User: The target is the DUF2059 domain-containing protein from Burkholderiaceae.

Target sequence: MLVIWLQPLPVSAASSDARDAALAFVEQRHIGNNLASMGWIVAIRTTTFGVLSKKLGEPATSLLVHAKLDEFREKYQARWDANLASAYADFMTADELHSLVRYGSASSAVGKLRSVRNDVGREMQAASTSILESYVSDAMIAAFKEAYPASASQRR

Starting minibinder: VSFFDKEDLLSIFIPEAFKLYAAIKELSDEEQKEILKLLKKIGKRGGRHGVKELIKLLFDDDDEE

This is the structural model for those sequences.
Amino acid sequence: MLVIWLQPLPVSAASSDARDAALAFVEQRHIGNNLASMGWIVAIRTTTFGVLSKKLGEPATSLLVHAKLDEFREKYQARWDANLASAYADFMTADELHSLVRYGSASSAVGKLRSVRNDVGREMQAASTSILESYVSDAMIAAFKEAYPASASQRR
Amino acid sequence: VSFFDKEDLLSIFIPEAFKLYAAIKELSDEEQKEILKLLKKIGKRGGRHGVKELIKLLFDDDDEE
Repeated sequence: MLVIWLQPLPVSAASSDARDAALAFVEQRHIGNNLASMGWIVAIRTTTFGVLSKKLGEPATSLLVHAKLDEFREKYQARWDANLASAYADFMTADELHSLVRYGSASSAVGKLRSVRNDVGREMQAASTSILESYVSDAMIAAFKEAYPASASQRR
Repeated sequence: VSFFDKEDLLSIFIPEAFKLYAAIKELSDEEQKEILKLLKKIGKRGGRHGVKELIKLLFDDDDEE
């Protein structure tokens, strides 16, 4: 029963090489850009969006909320990218991830990248719900405060 | 997108509602009453999260028919 030791070791935990390659992939290929689109999907379902839509109308609310989501994205992007990199490193090798960094959509690892998408998504859900919450909350509260600025009567 | 279950959504929307409550409390009494009326309309239609928690917090300050 020594045949299994001839196979590449499974990645039972993300190796530092795979994690570093995954972070380079996520950052250099901008894979974490979905933070903003996920933020929008959550934002339109909040109570704050409903209140703003009643006050400003939906088109104006959409513009304001997109602007605030853009403003706050940088505060959370690095942690989002790190968690996304960790998730990819659990399912892909350093060599595959380096190939994606170097060659992008021409990489031979693109098929593997597609095959692990759902597994990566589940890990992101588990690891990054709090990041998404904080991101959306910051943006929505800033949008609310712009639509409802403090008045002089509030200083009393 | 399809990442988030109902339990995950509660973990997002409940803290957001508390932050919204704090922001509403910085407004004039008249604006707070206006927003409470909007929240009741939004809650009747459904589809938005955090409305019940926010209405409960605001009822401690002013009760409307």

Nothing here is measured in an assay; every structure and every effect on binding is a model's prediction.

The first step is p.Ile12Ser. In the binder's first helix, Ile12 touches the target's Val42, Thr129, Leu132 and Glu133. Would binding be better or worse?

Reply: Far worse, by prediction. The model cannot place the variant reliably. Small, polar serine probably leaves a largely hydrophobic patch uncovered. The starting design remains the baseline, which changes only when a step beats it.

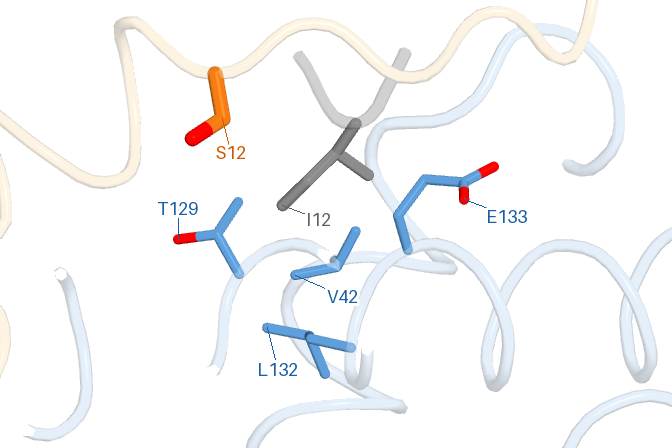
p.Ile12Ser overlaid on the earlier pose near Val42, Thr129, Leu132 and Glu133, with the old side chain gray, the new orange and target residues blue. Dashes in these pictures mark polar contacts in a single prediction; the text counts only contacts that most of the models share.

User: Binder loop residue Phe3 touches target Gly121, and its backbone hydrogen-bonds to target Gln125. Describe the consequence of p.Phe3Lys.

Reply: Decline, predicted to be large. No dependable pose emerges. Lysine could still make a backbone bond, so losing the ring or adding charge is the likelier problem.

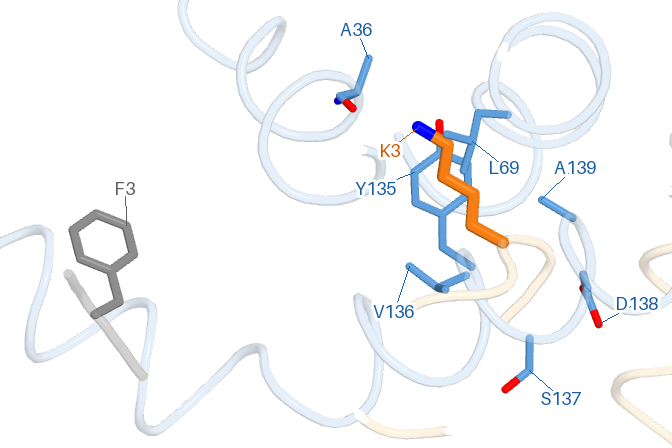
p.Phe3Lys overlaid on the earlier pose, with target Ala36, Leu69 and Tyr135 through Ala139.

User: How does p.Pro15Arg look? Pro15, in the binder's first helix, rests against target Glu133.

Reply: Promising: predicted binding improves, making this the baseline. Arg15 keeps that contact. Binder Phe4 gains target Met124, while binder Ile12 loses target Val42 and binder His49 loses its backbone bond to target Arg45. Arginine plausibly suits both the helix and the acidic neighbor better than proline.

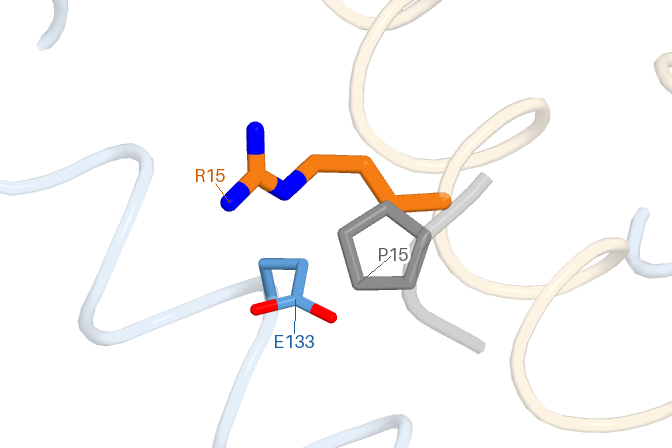
p.Pro15Arg beside target Glu133.

User: Ile35, in the binder's second helix, meets target Val51, Phe144 and Tyr148. Can p.Ile35Trp out-bind the baseline?

Reply: No, it is predicted to fall far short, with no trustworthy placement. Tryptophan is hydrophobic too, but probably too bulky for this space.

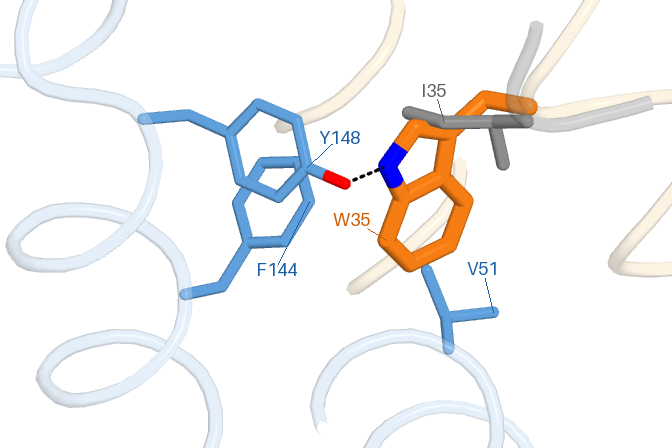
p.Ile35Trp with target Val51, Phe144 and Tyr148.

User: Binder Glu26 grazes target Lys145 and Ser151, while binder Leu38 and Leu39 touch target Lys54 and Val51, respectively. Better or worse after p.Glu26Ala, p.Leu38Asp and p.Leu39Gln together?

Reply: Much worse in the model, which finds no convincing pose. Turning the second helix's leucines polar may disrupt the interface or the fold, though no edit is isolated.

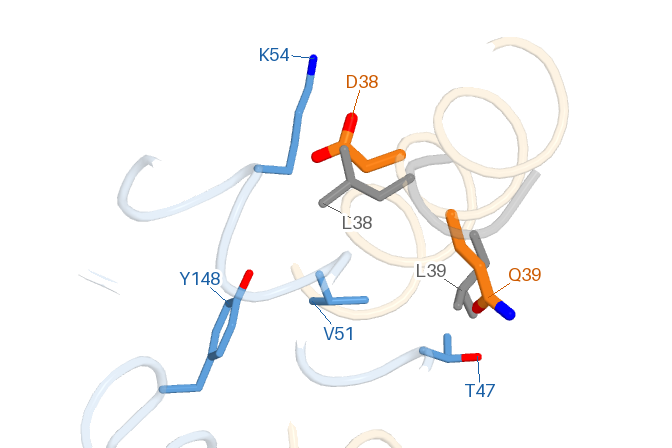
p.Leu38Asp and p.Leu39Gln with target Thr47, Val51, Lys54 and Tyr148.

User: Binder Ile24, in the first helix, leans on target Phe144, and binder Leu38 on target Lys54. A verdict on p.Ile24Asp with p.Leu38Met?

Reply: Decline, a steep one by prediction. The pose is again uncertain. A carboxylate against an aromatic face seems more disruptive than the conservative methionine, but their effects cannot be separated.

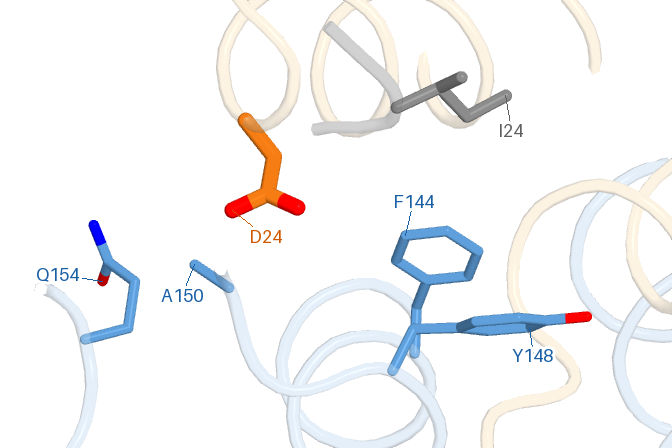
p.Ile24Asp overlaid on the earlier pose, with target Phe144, Tyr148, Ala150 and Gln154.

User: How does p.Leu54Tyr look? Leu54, in the binder's third helix, just brushes target Thr47.

Reply: Poor; computed binding deteriorates. Tyr54 makes no consistent target contact, although binder Phe4 gains target Ser128. The contacts don't explain the loss; the ring may disturb the binder's own packing.

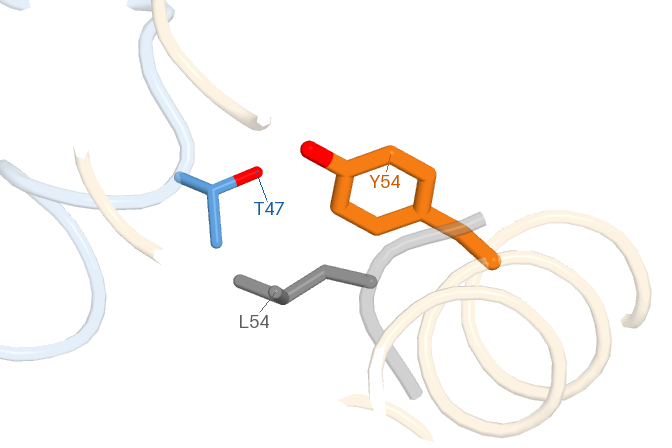
p.Leu54Tyr near target Thr47, with the old binder overlaid on the new pose.

User: Asp8, in the binder's first helix, touches and hydrogen-bonds to target Gln125. Can p.Asp8Thr beat the baseline?

Reply: Yes, it is predicted to, and becomes the baseline. Thr8 keeps the bond and adds target Thr129. The binder's opening loop gains too: Phe3 reaches target Trp80, Phe4 meets target Ser128, and Asp5's backbone bonds to target Gln125. Threonine's hydroxyl and methyl probably serve bonding and packing together.

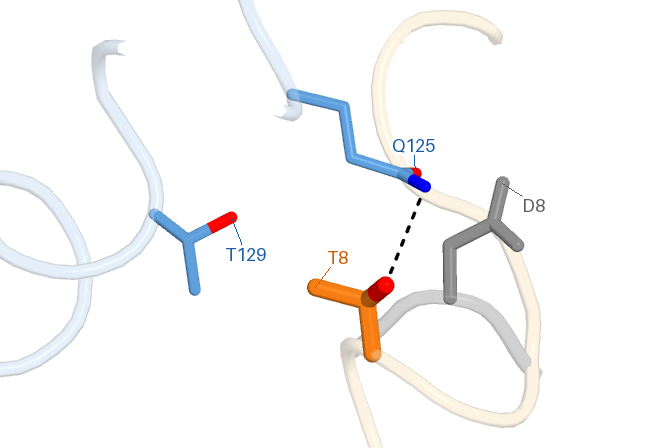
p.Asp8Thr with target Gln125 and Thr129.

User: Binder loop residue Ser28 skims target Ser151 and Gln154. Would p.Ser28Leu bind better or worse?

Reply: Far worse, the model suggests, and it settles on no reliable pose. Such faint contacts hardly explain that. Serine may cap the binder's second helix, which leucine's side chain cannot do.

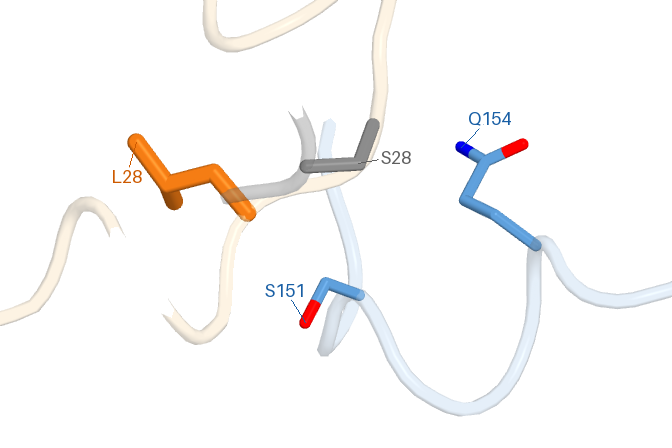
p.Ser28Leu overlaid on the earlier pose, with target Ser151 and Gln154.

User: Binder Lys41, in the second helix, has no lasting target contact, and binder loop residue His49 bonds to target Thr47 through its backbone. A verdict on p.Lys41Glu with p.His49Gly?

Reply: Improvement, as predicted, and both edits enter the baseline. Glu41 forms a salt bridge with target Lys54, although binder Arg45 now sits near that like charge. Gly49 keeps the backbone bond. Charge pairing, an easier turn at glycine, or both could be responsible.

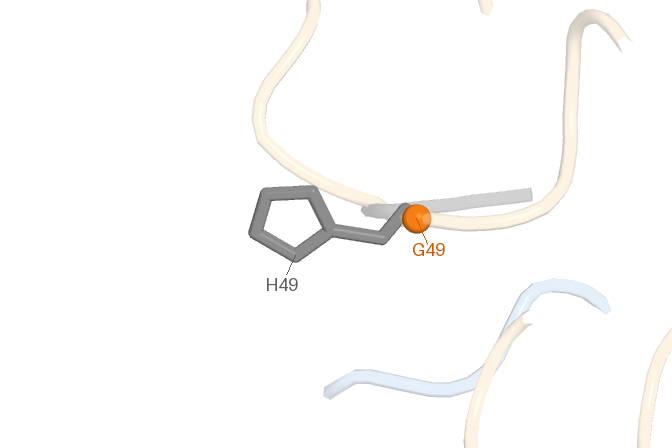
p.His49Gly, with no target residue close enough to draw.

User: How does p.Glu34Thr look? Glu34, in the binder's second helix, lightly touches target Tyr148.

Reply: Unremarkable, with predicted binding about unchanged, so the baseline stays. Thr34 has no stable target contact, and a salt bridge to target Glu133 passes from binder Arg15 to Lys19. Position 34 seems peripheral.

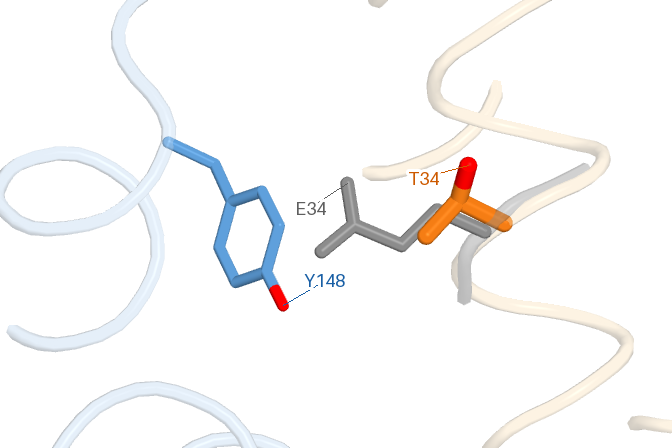
p.Glu34Thr near target Tyr148.

User: Binder Phe13 covers target Val42, Arg45 and Thr46; binder Glu26 grazes target Lys145, Ser151 and Gln154. Can p.Phe13Gln with p.Glu26Ala out-bind the baseline?

Reply: No, the prediction is roughly a tie. Gln13 retains only target Arg45, and Ala26 remains marginal. Binder Phe3 loses target Met38 and Trp80, but binder Ile12 regains target Val42 and binder Glu16 reaches target Met140, perhaps compensating. Tolerance of Ala26 here points toward the leucine edits as the cause of the earlier decline.

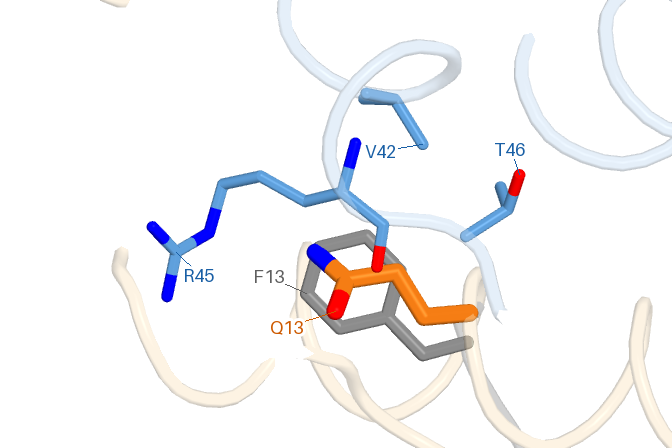
p.Phe13Gln with target Val42, Arg45 and Thr46.

User: Binder loop residue Phe4 nestles among target Met38, Trp80, Gln125, Ser128, Thr129 and Leu132. Better or worse after p.Phe4Tyr?

Reply: Neither; predicted binding is similar. Tyr4 hydrogen-bonds to target Ser128's backbone but loses target Trp80, and binder Phe3 loses target Leu84. The new bond may simply offset lost packing.

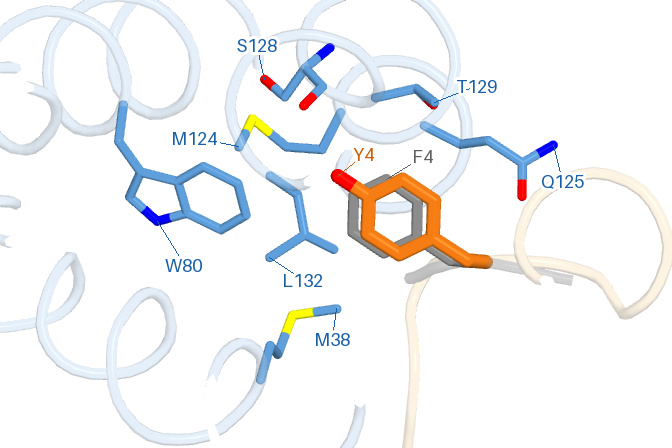
p.Phe4Tyr with target Met38, Trp80, Met124, Gln125, Ser128, Thr129 and Leu132.

User: Binder Phe3 now touches target Met38, Trp80, Leu84, Gly121 and Met124. In the binder's later loop, Gly47 has no regular contact, while Arg48 touches target Gly50 and bonds to the backbone of target Ile44 and Thr46. A verdict on p.Phe3Tyr, p.Gly47Lys and p.Arg48Tyr together?

Reply: Improvement, by prediction, and all three join the baseline. Tyr3 keeps its neighbors and hydrogen-bonds to target Asn34. Lys47 only brushes target Arg45. Tyr48 lies across target Ile44, Arg45, Thr46, Phe49 and Gly50, and binder Gly49 gains backbone bonds with target Arg45 and Thr47, though binder Ile42 loses target Val51. The rings plausibly seat both loops more snugly, but credit cannot be assigned to one edit.

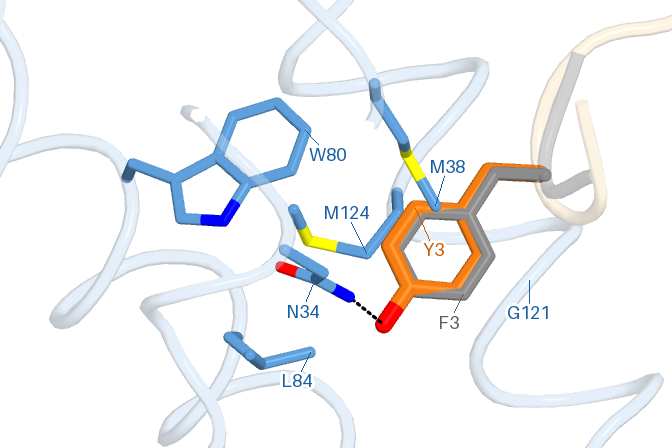
p.Phe3Tyr with target Asn34, Met38, Trp80, Leu84, Gly121 and Met124.

User: How does p.Ala23Glu look? Ala23, in the binder's first helix, touches target Phe144.

Reply: Unremarkable; expected binding stays about level. Glu23 keeps that contact, adds target Ile141 and forms a salt bridge with target Lys145. The cost of shedding water from the charges may cancel the gain.

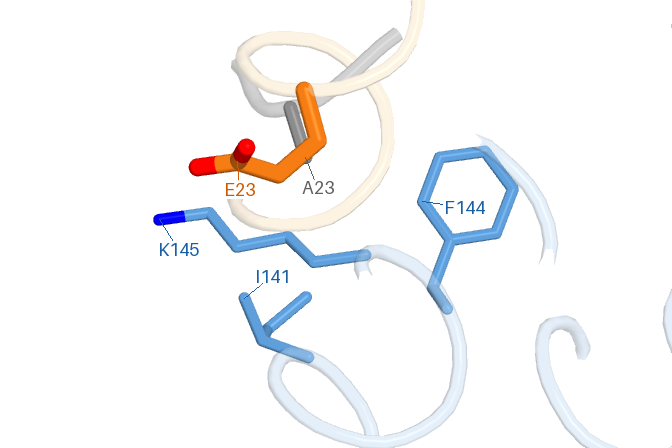
p.Ala23Glu with target Ile141, Phe144 and Lys145.

User: The baseline still has Ala23 against target Phe144, and its third-helix Asp60 makes no persistent target contact. Can p.Ala23Glu with p.Asp60Lys out-bind it?

Reply: No, they about tie in the model. Glu23 repeats its contacts and Lys60 stays off the interface, so the charge reversal apparently adds nothing.

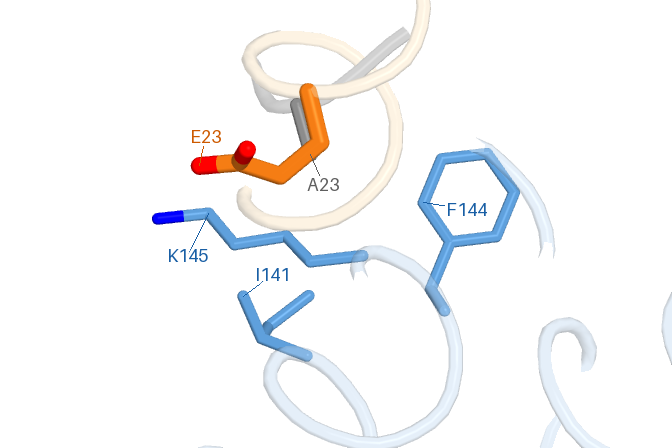
p.Ala23Glu in the paired variant, with target Ile141, Phe144 and Lys145.

User: Binder Asp5 bonds to target Gln125 through backbone and side chain, binder Glu31 grazes target Tyr148, and binder Arg45 sits near positively charged target Lys54. Better or worse after p.Asp5Ser, p.Glu31Asp and p.Arg45Asp?

Reply: Neither, by prediction, so the baseline stands. Ser5 keeps only the backbone bond, Asp31 rests against target Tyr148, and Asp45 removes the like-charge pairing without finding a steady partner. These effects may be small or may cancel.

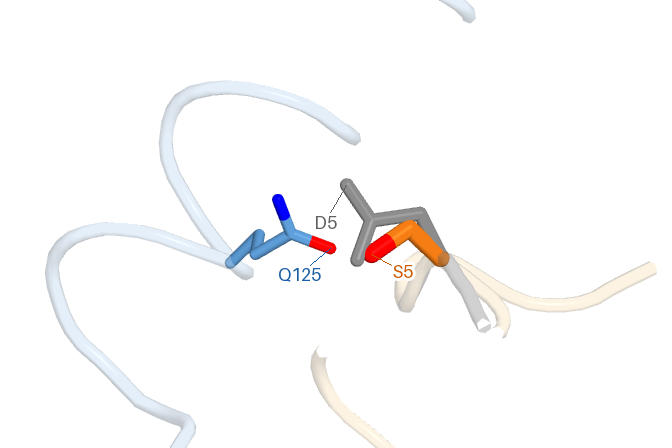
p.Asp5Ser beside target Gln125.

User: Which design is best overall?

Reply: The one carrying p.Phe3Tyr, p.Asp8Thr, p.Pro15Arg, p.Lys41Glu, p.Gly47Lys, p.Arg48Tyr and p.His49Gly. It is predicted to bind far better than the start, with a confidently modelled interface.

Its sequence: VSYFDKETLLSIFIREAFKLYAAIKELSDEEQKEILKLLKEIGKRGKYGGVKELIKLLFDDDDEE

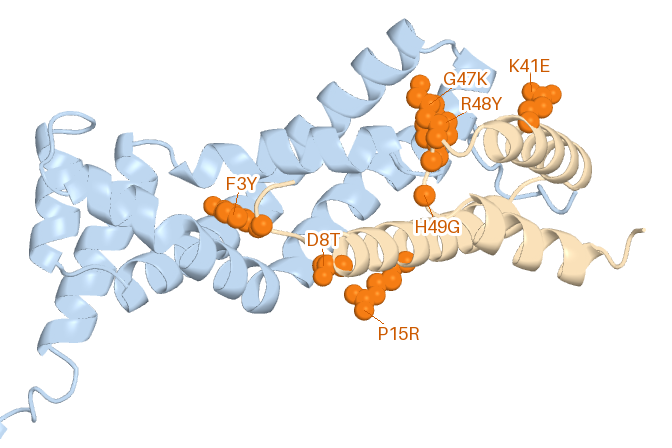
The final complex, target pale blue and binder pale orange, with side chains that differ from the start as orange spheres.

User: What does this target want from a binder?

Reply: The predictions favor aromatic rings at binder positions 3 and 4, around target Met38 and Trp80, and isoleucine at 12 against target Leu132. Moderately sized hydrophobic residues at binder positions 20, 24, 27, 35 and 39 cover the target's Val51, Phe144 and Tyr148 region, though not all are tested individually.

They also favor binder Thr8 bonding to target Gln125 and binder Arg15 beside target Glu133, which pairs with binder Lys19. Binder Tyr48 and Gly49 fit along target residues 44 to 50, but they, like Tyr3, Glu41 and Lys47, are supported only in combination, and Glu41's salt bridge is not evident in the final model.

The predictions argue against lysine at binder position 3, serine at 12, leucine at 28, tryptophan at 35 and tyrosine at 54, and more tentatively against polar residues at 24, 38 and 39. An extra hydrogen bond or salt bridge, as at binder positions 4 and 23, need not improve predicted binding.